# Mutating a minibinder against carboxymuconolactone decarboxylase

The target is carboxymuconolactone decarboxylase from Bacillota.

Target sequence: MAITDFSKEYHESMFPGYESKFLETDPEFIEFFYNFAFDEVVKQDNLDDHTRMIAIIATLIGCRGIDEFKAIVPAALNFGVTPVEVKEIVYQSVVYLGIGRVFPFLKIYNFICNICIC

Starting binder sequence: SPPIPFEEQKKIVKEVNRLEALSMKAEALAAGSGSGDIIAKADELLQEDVLDRRADEIVHNAAA

Predicted structure:
Amino acid sequence: MAITDFSKEYHESMFPGYESKFLETDPEFIEFFYNFAFDEVVKQDNLDDHTRMIAIIATLIGCRGIDEFKAIVPAALNFGVTPVEVKEIVYQSVVYLGIGRVFPFLKIYNFICNICIC
Amino acid sequence: SPPIPFEEQKKIVKEVNRLEALSMKAEALAAGSGSGDIIAKADELLQEDVLDRRADEIVHNAAA
């Protein structure tokens, strides 16, 4: 199977100019993942892109995906998620995850703001 | 504002990692004795080749 045009366009919107190095080593996995995540799931279209990115950010906080958070937040800005919204997501997660788990994400958010001039 | 291209996203992650390592070093210095291994780790993470390699790995894994 091949990566669909829709999946390529959606992924380009998140990461403009990205060229995957995993297509050389794991082409079947990448093709499946892209076509599921960035075509089939997105085409359900019950979440707009802004809301979808908010859900992804919250999921990463919940699963301790701090390196992924560092990369995904800038991509979320490309879909119109604002820095204030990201901060509120981090704040809201405290009551479910505890302050000790969430503080590293707040610290990373503040670093992102210093660089992106939030 | 214009979309943030992948190469700029990588620069952002590199600088986030730099600030994280500087913060780790500053906290270890403030904590006093017993922090020498943390300071050494922070200095390792601040090396340019390490910053470049870690940022590249993080963005490619996230974008994969």

All structures and outcomes here are computed predictions, and no binding was measured.

## Round 1

L19Y+E20Y was predicted to weaken binding. In the binder's first helix, L19 had packed against target F111 and I115, while E20 formed a salt bridge with target K70. The variant could not be placed reliably. Tyrosines add bulk and cannot replace that charge pair, but either mutation could have been responsible.

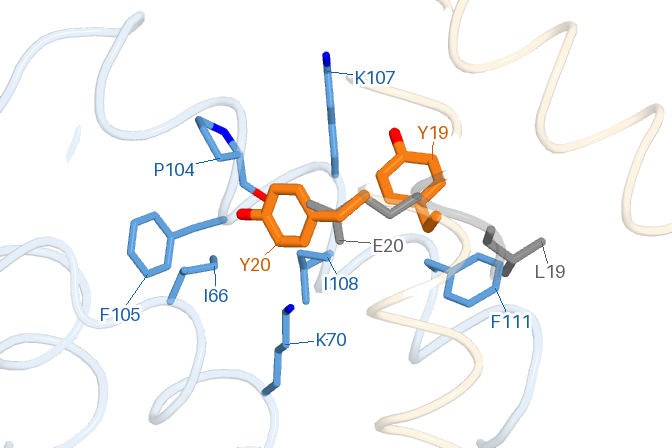
L19Y+E20Y near target K70, I108 and F111, with old side chains gray, new ones orange and target residues blue. In every panel, a dashed line is a polar contact in that particular model; some don't hold up in repeat predictions, and the text doesn't count them.

## Round 2

F6R+E15I was predicted to be deleterious. Binder F6 had rested against target F15 and Y18, and binder E15 against target I115. No dependable pose emerged. Trading an aromatic ring for a charged group plausibly spoiled the packing, although E15I may also have contributed.

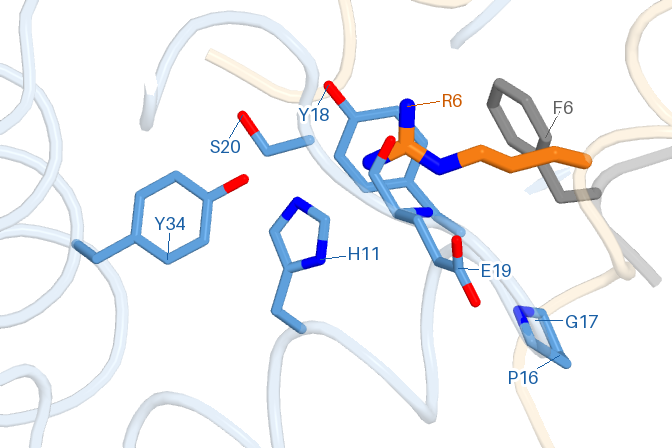
F6R, overlaid on the earlier pose, near target P16 and Y18.

## Round 3

Weaker binding was predicted for N17L+E20R. Both original side chains had engaged target K70, N17 through a hydrogen bond and E20 through its salt bridge. Leucine cannot accept that hydrogen bond, and arginine should repel lysine. The model gave no reliable arrangement in which to check either explanation.

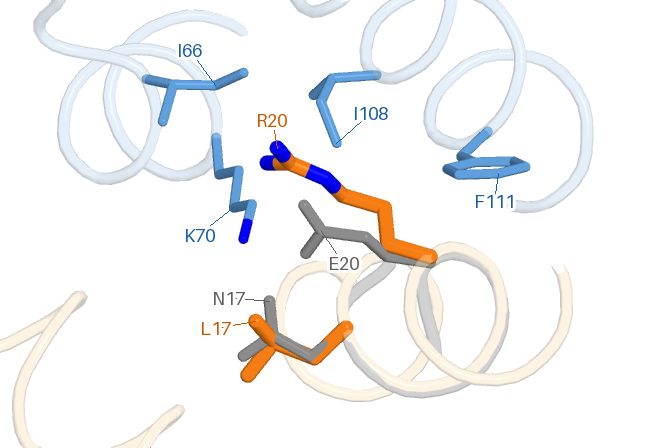
N17L+E20R, overlaid on the earlier pose, near target K70 and I108.

## Round 4

I4R+D56G came out as deleterious in the prediction, with an uncertain pose. I4, in the binder's opening loop, had packed against target L77 and made a backbone hydrogen bond to target N78. D56, in the third helix, had paired with target K21. Glycine removes that charge and tends to destabilize helices, while arginine brings charge to a hydrophobic contact.

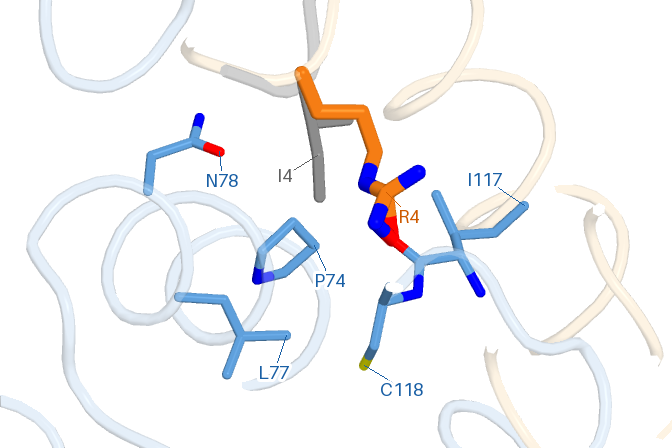
I4R near target P74, L77 and N78.

## Round 5

I4T+E27D was also predicted to weaken binding, and its placement was unreliable. Threonine offers target L77 less hydrophobic surface than isoleucine. Aspartate keeps the charge of binder E27 but may be too short for its salt bridge with target K107.

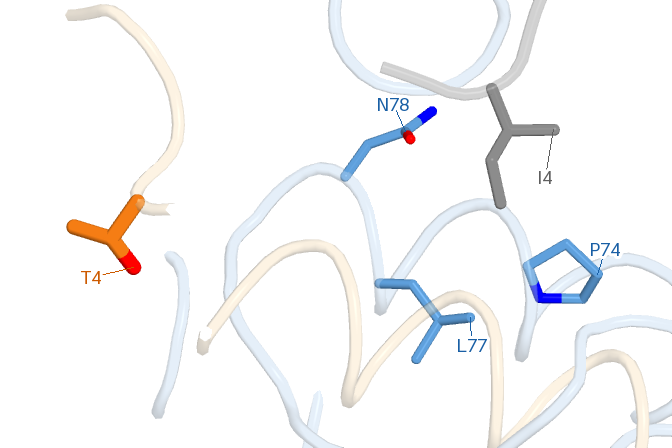
I4T, overlaid on the earlier pose, near target P74, L77 and N78.

## Round 6

I4R alone was predicted to be deleterious. It left the model unsure of the pose even with binder D56 intact, so it could account for round 4 by itself. The surface around target L77 probably suits a compact hydrophobic group better than a long, charged one.

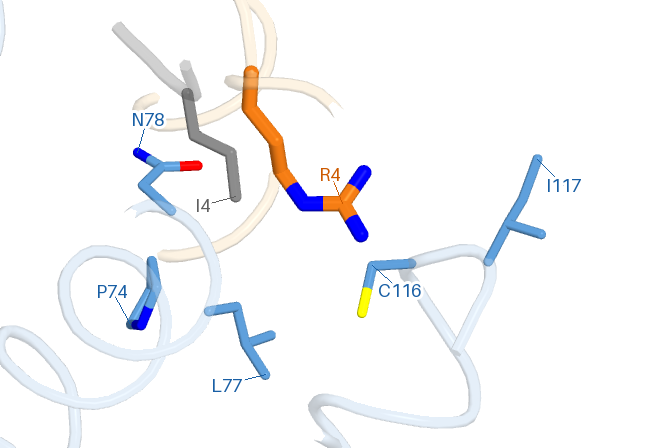
I4R near target L77, N78 and C116.

## Round 7

For I4Y+A64T, the model predicted weaker binding and no settled pose. Tyrosine is much larger than the isoleucine that had met target L77. At the binder's other end, threonine added a branch where A64 had touched target F22. Crowding at either site was possible.

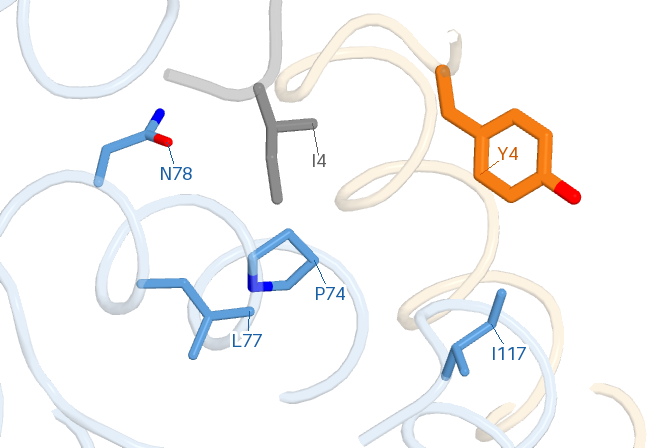
I4Y, overlaid on the earlier pose, near target P74, L77 and I117.

## Round 8

P3S+I4D was predicted to be deleterious, again without a trustworthy pose. Binder P3 had only grazed target P16 and N78, though it may have stiffened the loop. Aspartate would put a charge against hydrophobic target L77, making I4D the likelier cause.

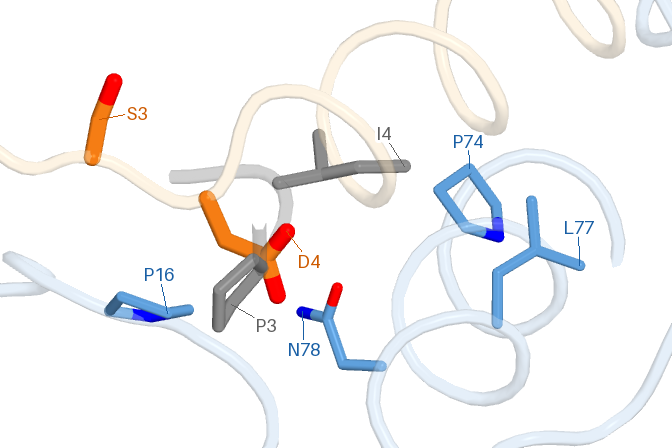
P3S+I4D, overlaid on the earlier pose, near target P16, L77 and N78.

## Round 9

I38L+V59A was predicted to strengthen binding and became the running best. Position 38, in the second helix, made no consistent target contact in either form, and position 59 only brushed target A71. Binder V13 and R54 both lost contact with target K70, the latter easing a like-charge encounter. These shifts did not clearly explain the gain. Leucine and alanine favor helices more than the residues they replaced, which may have helped.

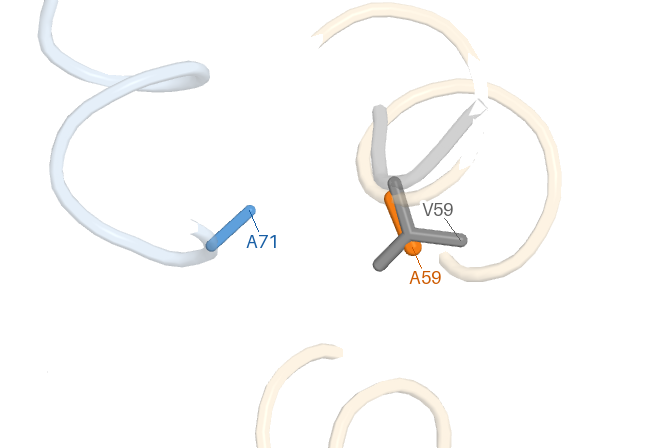
V59A beside target A71.

## Round 10

Compared with the new running best, I4L+I58R was predicted to be strongly deleterious. Binder I58 had packed against target D67. Arginine might have paired with that acid, but no reliable pose appeared. Leucine preserves hydrophobicity at position 4, so either its different shape or the change at 58 could have been at fault.

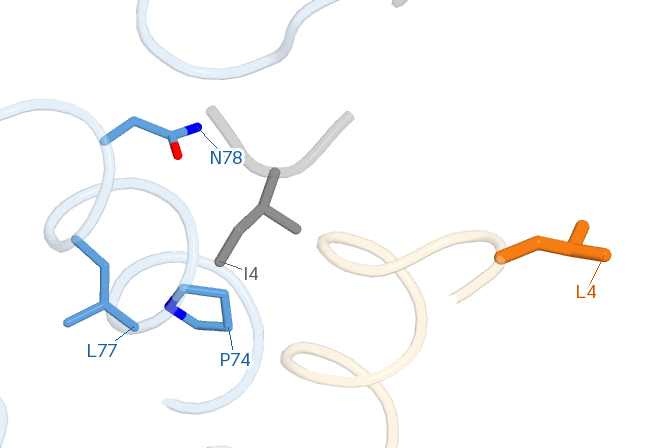
I4L, overlaid on the earlier pose, near target P74, L77 and N78.

## Round 11

D56L+A59E was predicted to weaken binding greatly. Leucine removed the acid that paired with target K21, and glutamate put a larger, charged side chain beside target A71. With the pose uncertain, the two effects could not be separated.

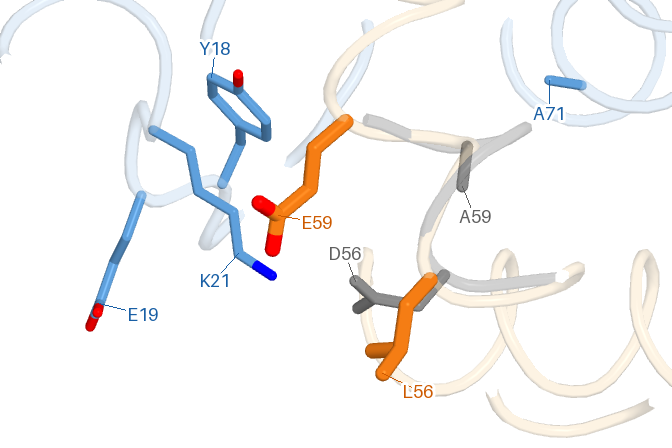
D56L+A59E, overlaid on the earlier pose, near target K21 and A71.

## Round 12

A strongly deleterious effect was predicted for E15T, and the binder no longer docked convincingly. Binder E15 had lain against target I115, presumably through its methylene groups. Threonine is shorter and branches at the beta carbon, which helices tolerate poorly. Isoleucine, tried here in round 2, shares that branching, so helix stability may have mattered.

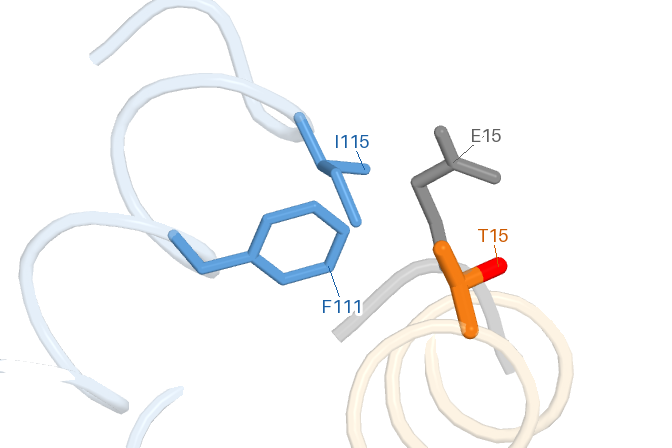
E15T near target F111 and I115.

## Round 13

Q9M+L19S was predicted to be beneficial and became the running best. Q9, in the first helix, had hydrogen-bonded to the backbone of target M14 and touched target F15. Methionine gave up that bond but packed against target F15, P74 and A75, apparently suiting this nonpolar patch. Serine at 19 kept target F111 but lost target I115. Among other shifts, binder I12 gained target I112, binder E15 moved from target I115 to F111, and binder E27 lost its salt bridge.

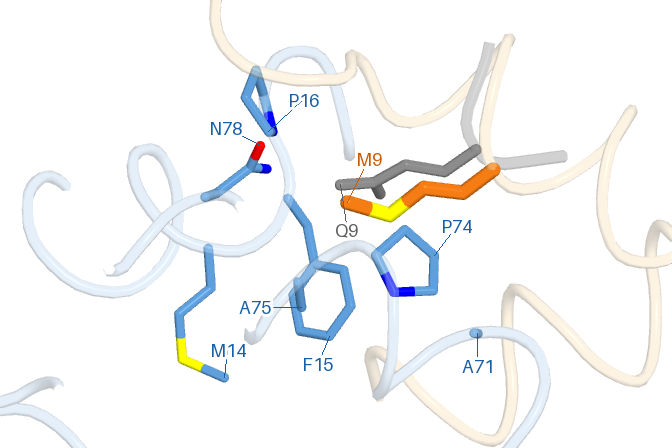
Q9M near target M14, F15, P74 and A75.

## Round 14

P5T was predicted to be neutral and was not kept. Proline and threonine both made only glancing contact with target P16, suggesting that this loop position contributed little to the interface.

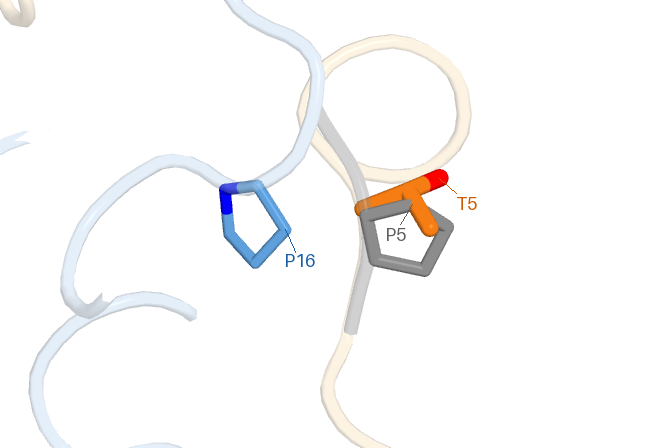
P5T beside target P16.

## Round 15

The prediction for P5R+E20K was much weaker binding, with no dependable pose. Position 5 had hardly engaged the target, whereas E20K put a positive charge opposite target K70. As in rounds 1 and 3, the loss of the acid was the natural suspect, though it never occurred alone.

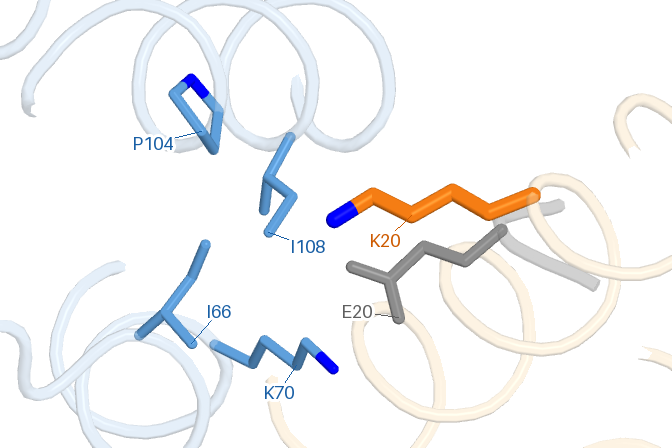
E20K, overlaid on the earlier pose, near target K70 and I108.

## Round 16

A62Q+A63L was predicted to be strongly deleterious. At the end of the third helix, Q62 retained alanine's contact with target E68 and added target A71. L63 preserved the backbone hydrogen bond to target H11 and the packing against target F15 and Y18. Binder A64 gained target F33, but binder F6 lost target F15. The contacts did not readily explain so large a decline, although the extra bulk may have disturbed a close fit.

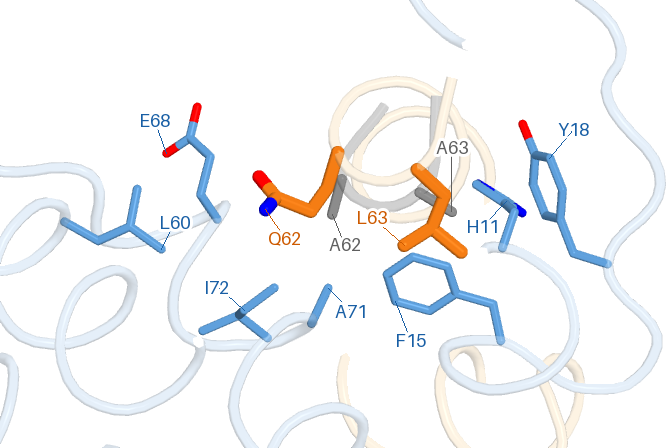
A62Q+A63L near target H11, F15, Y18 and E68.

## Round 17

S19L was predicted to strengthen binding and became the running best. Restoring leucine recovered contact with target I115 alongside F111, as expected for a larger hydrophobic side chain. Binder E15 and V16 also touched target I115, and binder S23 hydrogen-bonded to target K107, while a few other contacts lapsed. This design differed from the round 9 design only by Q9M, so methionine earned the credit for round 13.

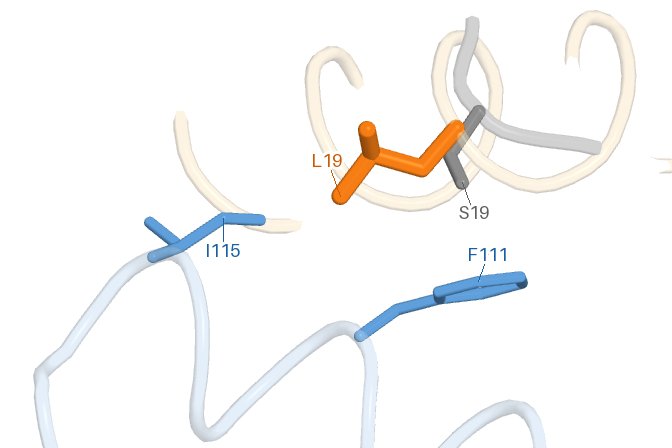
S19L near target F111 and I115.

## Round 18

D37E was predicted to be neutral, leaving the running best unchanged. Neither acid made a lasting target contact from this position in the second helix, and the charge stayed the same.

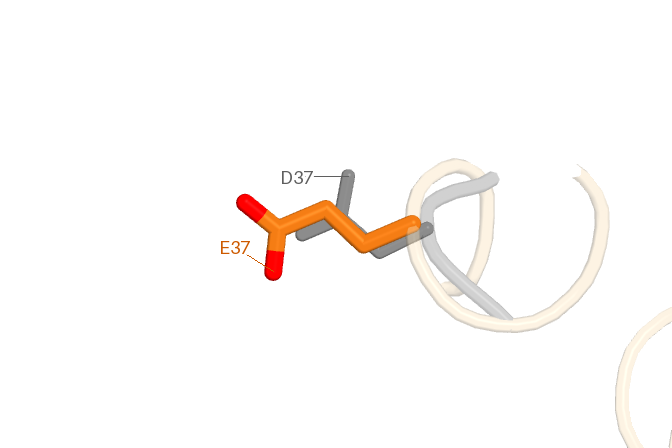
D37E, with no target residue close enough to be drawn.

## What this target wants from a binder

The overall best design, from round 17, carried Q9M+I38L+V59A. It had a confidently modelled interface and was predicted to be far better than the start.

Final binder sequence: SPPIPFEEMKKIVKEVNRLEALSMKAEALAAGSGSGDLIAKADELLQEDVLDRRADEIAHNAAA

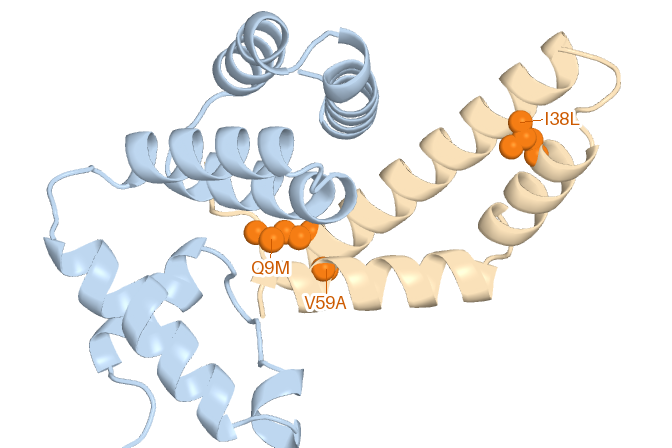
The final complex, with the target pale blue, the binder pale orange and side chains that differ from the start as orange spheres.

The predictions favor hydrophobic side chains along the binder's opening loop and first helix: I4 against target P74 and L77, F6 against target F15 and Y18, M9 against target F15, P74 and A75, and L19 against target F111 and I115. Single-residue comparisons supported methionine over glutamine at 9, leucine over serine at 19, isoleucine over arginine at 4 and glutamate over threonine at 15. Binder I12, V13 and V16 completed this packing face but were never varied.

The predictions also favor keeping polar partners for the target's lysines: binder N17 and E20 for K70, S23 and E27 for K107, and D56 for K21. In the third helix, they favor retaining I58 and small residues at 59, 62 and 63. These preferences are less certain, since they rest on paired mutations or modelled contacts alone.

The changes to avoid, on these predictions, are replacing I4, beta-branching at 15, removing or reversing the charge at 20, and enlarging 62 and 63 together. Positions 5 and 37 tolerated modest changes without predicted benefit.